Researcher: Which surface of the target does this nanobody cover?

Modeller: A helical face of the bacterial phosphocarrier protein HPr, where hydrophobic side chains lie among charged and polar ones. All the structures and binding effects we discuss are computed, and none is measured.

Researcher: Here is the target: MIEREVEIINETGLHTRPGNQFVKLAKTFPCDIIVRRGETEFSAKSLLKLMKVGVSKGDHITIVCDGEKENEAIDALSNFLANLTE

And the starting binder: QVQLVESGGGLVQAGGSLRLSCAASGRTSSTETMGWFRRAPGKEREFVATILLEFGVPFYTDSVKGRFTISRDHAKNTVSLQMNSLRPEDTAVYYCAADNEVTLYMKVSEADYWGQGTRVTVSA

In silico complex, binder last:
């Protein structure tokens, strides 16, 4: 299990297309992937839960990866968030 | 079958910049990852950078972070490598590679397709 905190930097956060791409990328990895924001936790592989939570610019989230290819998953997802332009 | 064609290599002084391009053609719909490797004289090919084509997510070897930028052009099936602040140790033949799987830090054995390479020489 490995985790990493990231700040959401893009204007639209994970509300629309970036959120769909985040979930799609998360689904390419076999490990369990959880997003934590404050006391809220949800699967990074659930678009419905991601949209319900509403992750926005300036939010700090923790990505938690546990299982096969967890190091690759956390690197891919954190780099995805860091390189978002909208 | 995918064909990869590199361009943009050349001779440049230390501190200078070059931009490499790799155009992919053929049956590219299965390609998930493209990247760059390099082979310095007397050494084996080493990973430089990759980009996940659908997602635009880049990965770099440590020695080029902050100096090199990999990017993609969706419309032209082209991947580029902008190389800034070049050093003599960056001198190598640079190879474009493609992989049909999502692979972050691609290994030579994982690449499904290779270009023929473009030479980059960085003079002191």
């Amino acid at each position: 299990m490995i985790e990493r905190e990231v700040e959401i930097i893009n204007e639209t956060g994970l509300h629309t297309r970036p959120g769909n791409q985040f979930v799609k990328l998360a689904k390419t990895f076999p490990c369990d992937i959880i997003v934590r924001r404050g006391e809220t936790e949800f699967s990074a592989k659930s678009l419905l839960k991601l949209m319900k939570v509403g992750v926005s610019k300036g939010d700090h989230i923790t990505i938690v990866c546990d299982g096969e290819k967890e190091n690759e998953a956390i690197d891919a997802l954190s780099n995805f968030l860091a390189n978002l332009t909208e | 079958q995918v064909q990869l064609v590199e361009s943009g290599g050349g001779l440049v002084q230390a501190g200078g910049s070059l931009r490499l391009s790799c155009a992919a053609s053929g049956r590219t719909s299965s390609t998930e990852t493209m990247g760059w490797f390099r082979r310095a004289p007397g050494k084996e090919r080493e990973f430089v950078a990759t980009i996940l084509l659908e997602f635009g997510v880049p990965f770099y070897t440590d020695s080029v972070k902050g100096r090199f930028t990999i990017s993609r052009d969706h419309a032209k099936n082209t991947v580029s490598l902008q190389m800034n602040s070049l050093r003599p140790e960056d001198t190598a033949v640079y190879y474009c590679a493609a992989d049909n799987e999502v692979t972050l830090y691609m290994k030579v054995s994982e690449a499904d397709y290779w270009g023929q390479g473009t030479r980059v020489t960085v003079s002191a």

Numbering runs sequentially along each chain, without an antibody scheme, and every swap is in the binder. The first is F55Y in CDR2, where phenylalanine rests against target K24 and L25. Is it likely to harm binding?

Modeller: Yes, the predicted loss is large. The variant has no reliable pose, so contacts cannot explain why an added hydroxyl costs so much in this background. The starting design remains the current lead.

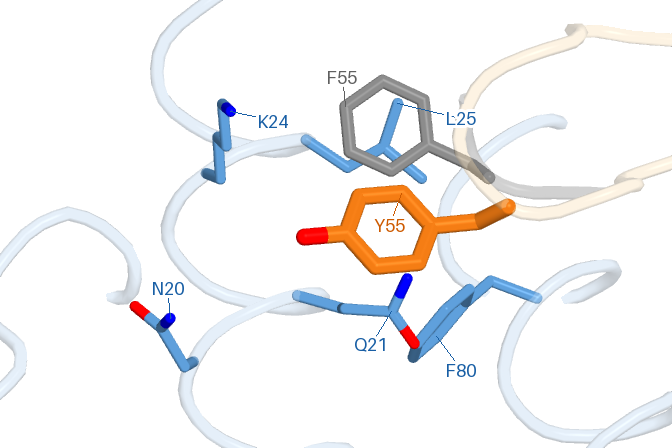
F55Y overlaid on the earlier pose, with the old side chain gray, the new one orange, and target residues including Q21, K24, L25 and F80 blue. These views use one predicted model apiece and draw its polar contacts as dashes; the text counts only contacts that most of the models share.

Researcher: L52, also in CDR2, only grazes target L25. Should I prioritize L52Y when choosing binders to make?

Modeller: No, predicted binding falls sharply, and the placement of the binder becomes uncertain. A residue with little direct contact may still shape its loop, and tyrosine may not fit that role.

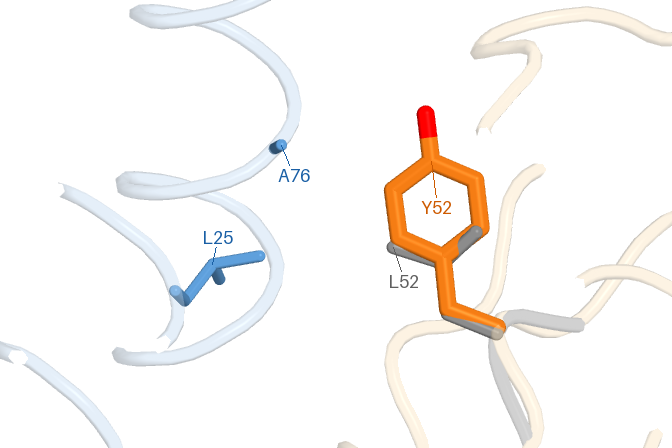
L52Y beside target L25 and A76.

Researcher: The next step pairs L52V with Y105W. L52 brushes target L25, and Y105 in CDR3 brushes target D75. If built, would this variant beat the current lead?

Modeller: Probably not; it is expected to fall far short. No convincing complex emerges. The shorter valine, the bulkier tryptophan or both could be responsible.

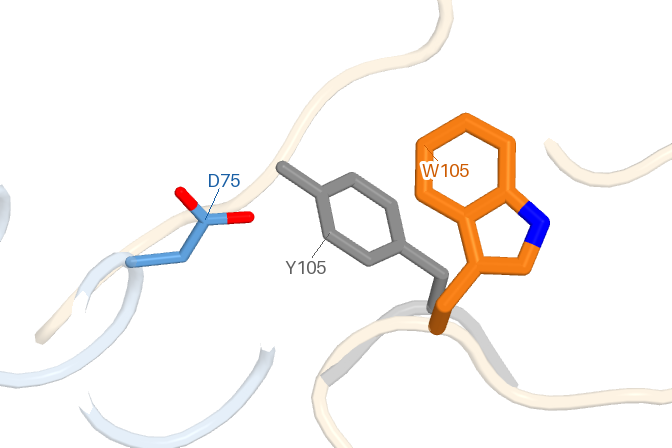
Y105W overlaid on the earlier pose, near target D75.

Researcher: P58 in CDR2 makes a backbone hydrogen bond to target N79 and lies against target N83. If the lead acquired P58L, which way would binding move?

Modeller: Strongly upward, by prediction, and this becomes the current lead. L58 itself only skims target N79, but contacts shift around it. Binder F55 gains target Q21, binder V102 reaches target T28, and binder L104 forms a backbone hydrogen bond to target E72. Meanwhile binder V57 loses its packing against target N79, as does binder F59 against target D75 and A76. Removing proline's backbone constraint plausibly lets both loops settle differently.

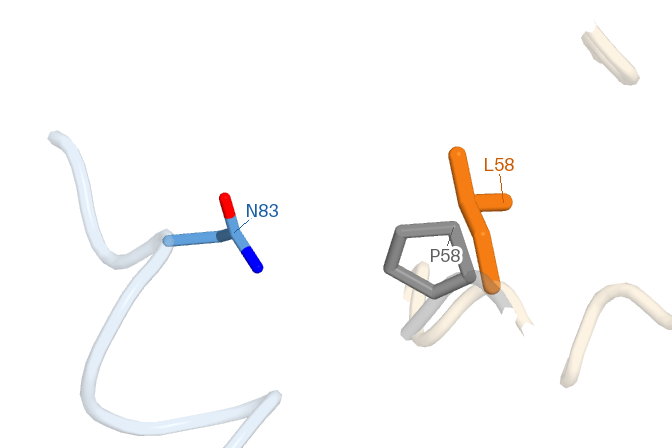
P58L with target N83.

Researcher: In this lead, binder Y105 sits against target N71 and E72. It hydrogen bonds to the target's N71 backbone and D75, and its own backbone bonds to E72. Is Y105F likely to be harmful?

Modeller: Yes, severely so in the prediction, which offers no dependable pose. Phenylalanine keeps the ring and lacks only the hydroxyl, suggesting that the side chain's hydrogen bonds help anchor CDR3.

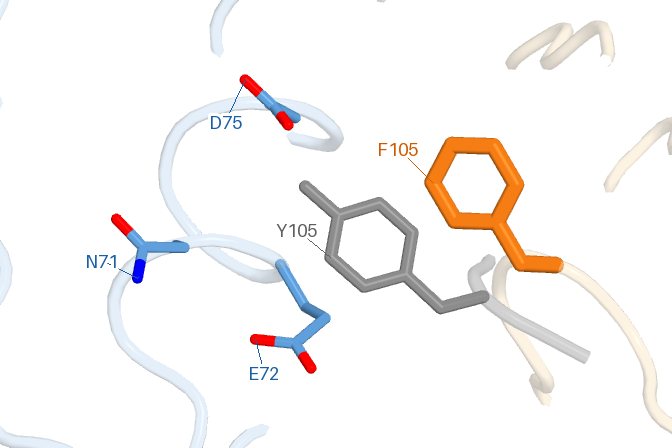
Y105F with target N71, E72 and D75.

Researcher: In CDR3, E101 has no steady contact with the target, and T103 just reaches target E72. Does E101K with T103V deserve priority?

Modeller: Yes, predicted binding rises, and both swaps join P58L in the current lead. Contacts do not explain the gain: K101 has no steady partner either, and V103 still just reaches target E72. A more positive loop may suit this acidic patch, or valine may favor a useful loop shape, but neither swap can be credited alone.

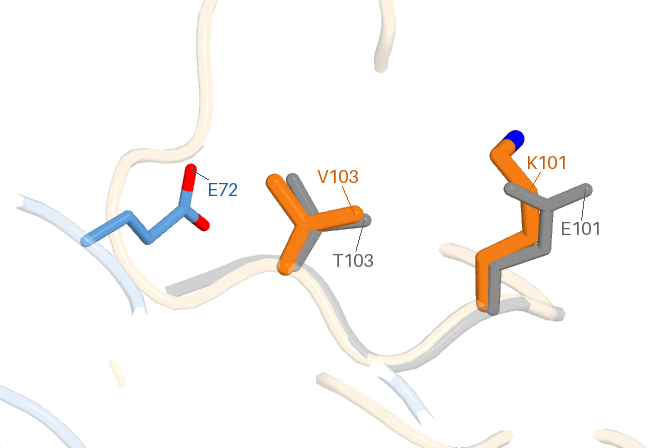
T103V and E101K, with target E72.

Researcher: Suppose that valine, with its light touch on target E72, is enlarged by V103Y. Would that outdo the current lead?

Modeller: Probably not; modelled binding is weaker. Tyrosine grazes target K69 and E72 without settling against either, so its extra bulk seems to buy no useful packing.

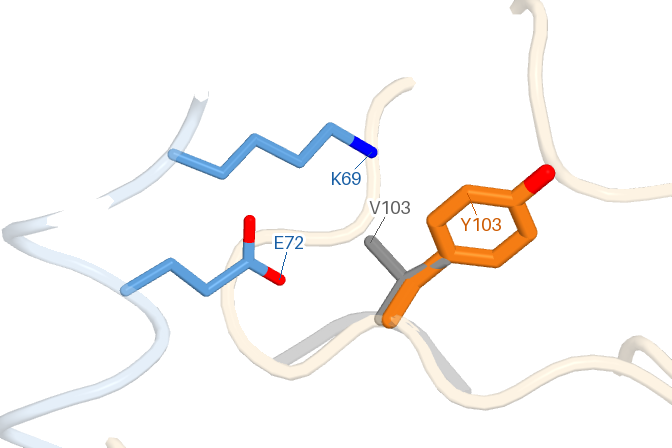
V103Y near target K69 and E72.

Researcher: Binder F55 now lies against target Q21, K24, L25 and F80, while binder Y105 packs and hydrogen bonds with target N71, E72 and D75. Where would F55R plus Y105H take binding?

Modeller: Far downward, most likely, with no trustworthy pose predicted. Arginine would bring charge to a largely hydrophobic patch, and histidine may be too short to reproduce tyrosine's bonds. Their effects cannot be separated here.

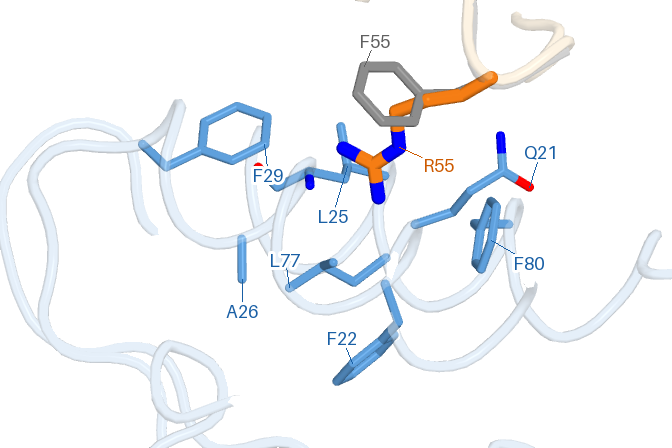
F55R overlaid on the earlier pose, among target residues including Q21, L25 and F80.

Researcher: L58 skims target N79, and K101 has no steady partner. Would restoring the starting residues, L58P and K101E, hurt?

Modeller: Yes, predicted binding drops a long way. Proline regains target N79 and N83, and binder V57 and F59 recover their earlier packing. However, binder V102 loses target T28, and binder L104 loses its bond to target E72 and its packing against target D75. This largely reverses the shift seen with P58L, which points toward proline, though the charge change may contribute.

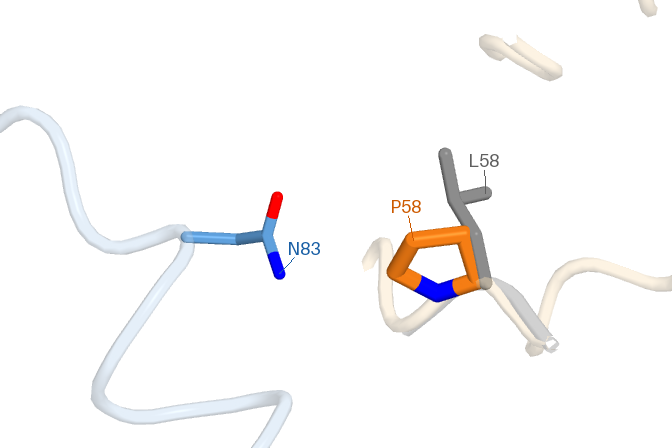
L58P with target N83.

Researcher: L104 in CDR3 nestles against target E72, D75 and A76, with a backbone hydrogen bond to E72. Should L104Y be high on my list?

Modeller: No, it is predicted to bind much more weakly. The tyrosine lies against target F29 instead, and neighboring binder Y105 loses its hold on target N71 and its backbone bond to target E72. The ring apparently cannot occupy leucine's place and disturbs the loop.

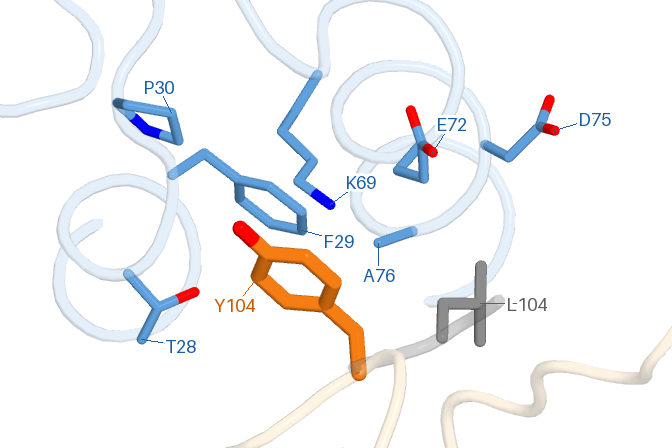
L104Y among target residues including F29, E72, D75 and A76.

Researcher: Y105F comes up again, now with K101 and V103 present. The tyrosine still bonds to target N71, E72 and D75. Would this version beat the current lead?

Modeller: Probably not; it is predicted to trail badly, again without a settled pose. The same result in two backgrounds strengthens the case for the hydroxyl.

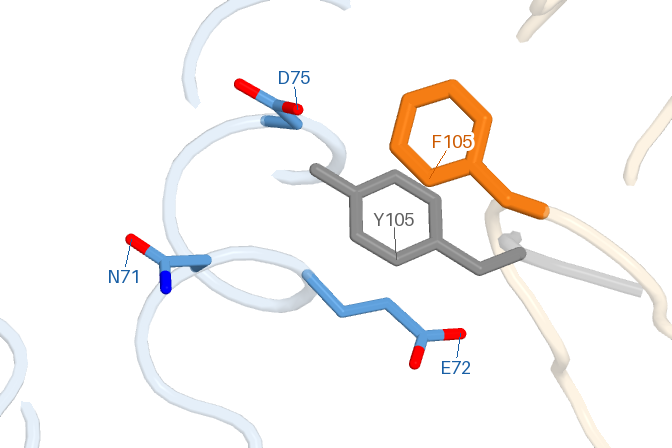
Y105F overlaid on the earlier pose, with target N71, E72 and D75.

Researcher: If L104A trimmed the leucine that meets target E72, D75 and A76, which way would binding go?

Modeller: Steeply down, according to the prediction, and no clear binding arrangement remains. Alanine can still offer a backbone hydrogen bond, so the missing side-chain packing is the likely cause.

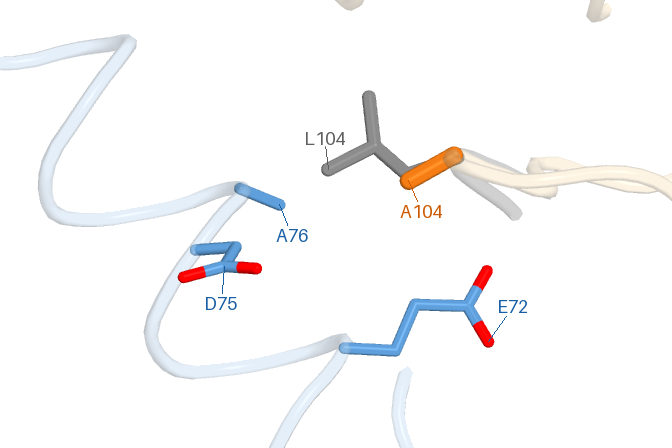
L104A overlaid on the earlier pose, with target E72, D75 and A76.

Researcher: Another step replaces that same leucine along with F59, a CDR2 residue that lightly touches target D75. Is F59R with L104N likely to do damage?

Modeller: Yes, a large loss is expected, and the binder cannot be placed with confidence. Asparagine is near leucine in size but polar, which may spoil packing against target A76. The arginine could also be to blame.

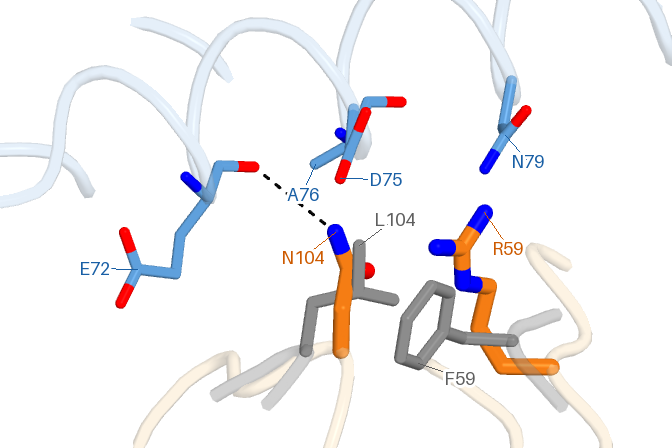
L104N and F59R, with target E72, D75, A76 and N79.

Researcher: What about F59I alone, replacing that light contact with target D75? Should I favor it?

Modeller: No, computed binding falls. Isoleucine brushes target N79 instead, and binder Y105 loses its hydrogen bond and packing with target N71. The F59 ring may therefore help position CDR3.

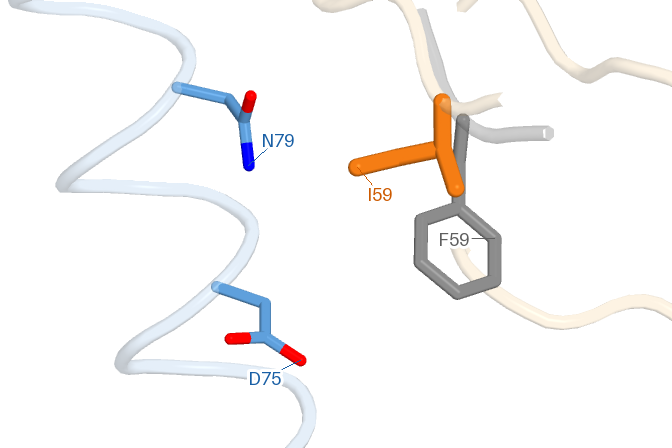
F59I near target D75 and N79.

Researcher: E54 in CDR2 lies along target K24 and forms a salt bridge with it, while L104 covers target E72, D75 and A76. Would a variant with E54Y and L104I surpass the current lead?

Modeller: Probably not; it is predicted to fall far behind, with its pose unresolved. Tyrosine cannot make the salt bridge, and isoleucine branches closer to the backbone than leucine. Either could matter.

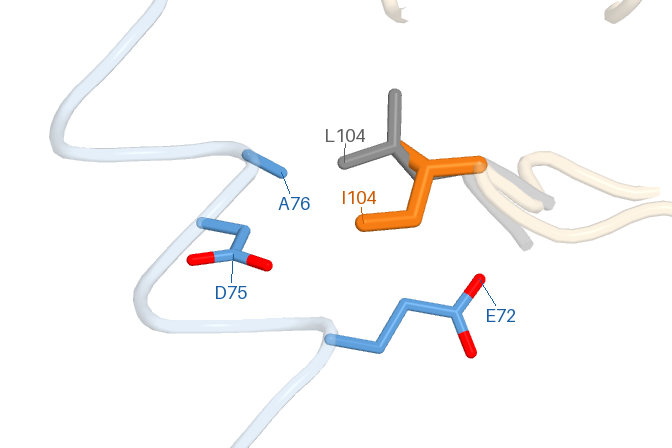
L104I overlaid on the earlier pose, with target E72, D75 and A76.

Researcher: Imagine only E54D at that salt bridge to target K24. In which direction would binding move?

Modeller: Most likely downward, by a wide margin, and no reliable complex is predicted. Aspartate keeps the charge but is one methylene shorter, which suggests that reach matters as well as charge.

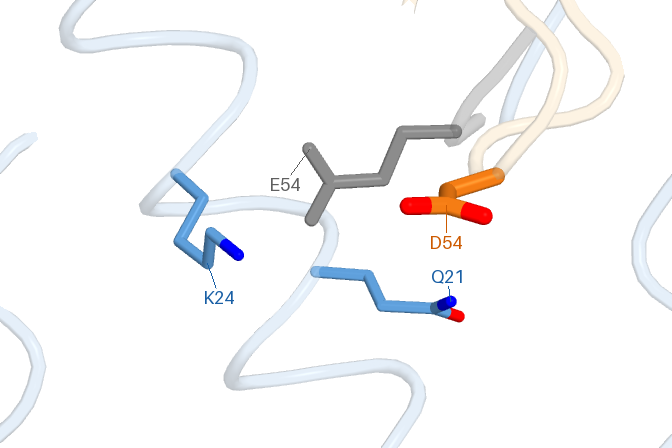
E54D with target Q21 and K24.

Researcher: F55Y returns, this time in the current lead, where the ring meets target Q21, K24, L25 and F80. Is it likely to be harmful?

Modeller: No, it is predicted to be about neutral, and the lead keeps F55. Tyrosine contacts the same residues. Since this swap is very costly in the starting design, the rearranged interface perhaps accommodates the hydroxyl better. A swap's effect can depend on the sequence around it.

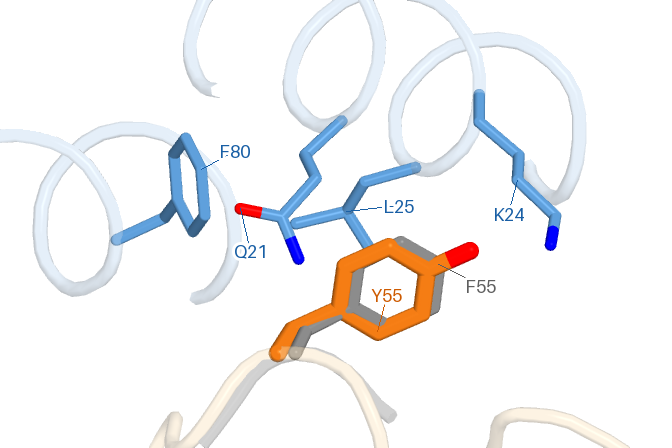
F55Y with target Q21, K24, L25 and F80.

Researcher: Binder L52 still only grazes target L25. Is L52F worth prioritizing?

Modeller: No, expected binding is much lower, and no firm pose appears. Both aromatic replacements fare badly, as does valine in a paired swap. Leucine's particular shape may support CDR2, although its target contacts do not show how.

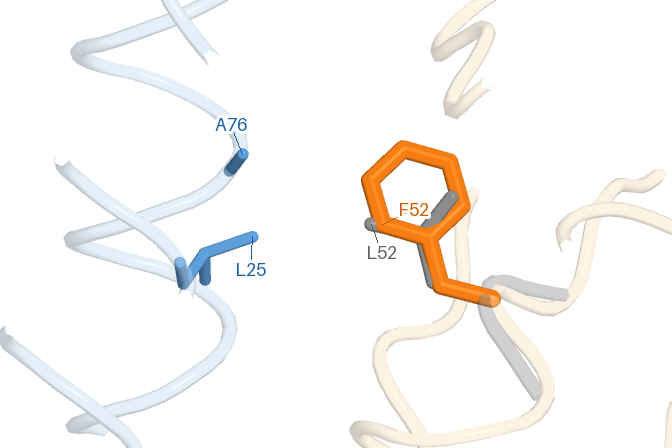
L52F beside target L25 and A76.

Researcher: N100 in CDR3 makes no lasting contact with the target. Assuming N100R were built, would it beat the current lead?

Modeller: Most likely, yes. Predicted binding improves, and the swap is kept. Arginine makes no lasting contact either, so the reason is uncertain. Longer-range attraction to target E72 and D75 is one possibility, and an effect on loop shape is another.

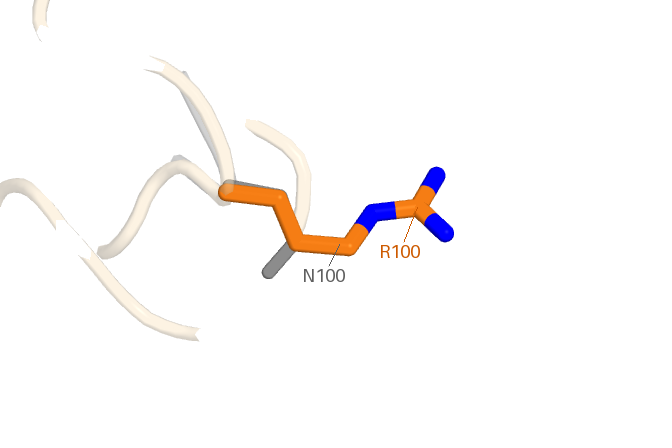
N100R, with no target residue close enough to be drawn.

Researcher: Which design comes out best overall?

Modeller: The one carrying P58L, N100R, E101K and T103V. It has a confidently modelled interface and is predicted to bind far better than the start. Its sequence is: QVQLVESGGGLVQAGGSLRLSCAASGRTSSTETMGWFRRAPGKEREFVATILLEFGVLFYTDSVKGRFTISRDHAKNTVSLQMNSLRPEDTAVYYCAADRKVVLYMKVSEADYWGQGTRVTVSA

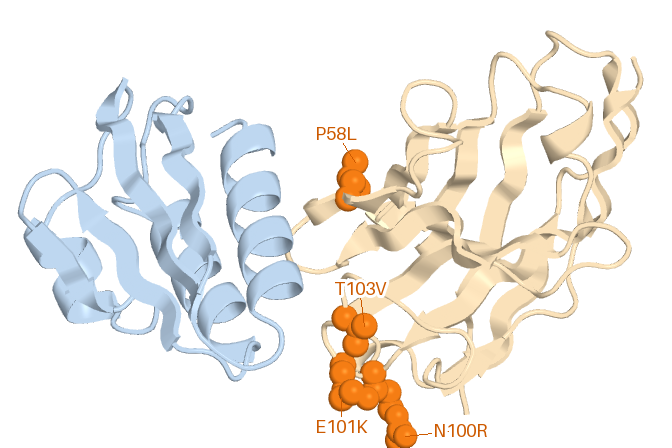
The whole final complex, with the target pale blue, the binder pale orange, and side chains that differ from the start as orange spheres.

Researcher: So what does this target want from a binder?

Modeller: The predictions favor a grip shared between two loops. In CDR2, they favor glutamate at 54, long enough to pair with target K24 and hydrogen bond to target Q21, and an aromatic ring at 55 against target Q21, K24, L25 and F80. Phenylalanine is the safer ring across backgrounds. Binder V57 adds hydrophobic contact with target A76 and F80, and leucine is preferred over proline at 58, with its backbone bonding to target N79 in the final model.

In CDR3, V102 meets target T28, leucine at 104 fits against target E72, D75 and A76, and tyrosine at 105 supplies a hydroxyl for target N71 and D75. The backbones of 104 and 105 both bond to target E72. Positive residues at binder 100 and 101 appear welcome, though K101 is never assessed alone.

The predictions argue against shortening binder E54, removing the Y105 hydroxyl, shrinking L104, or placing tyrosine at 103 or 104. They also favor keeping binder L52 and F59, which hardly touch the target yet are costly to replace.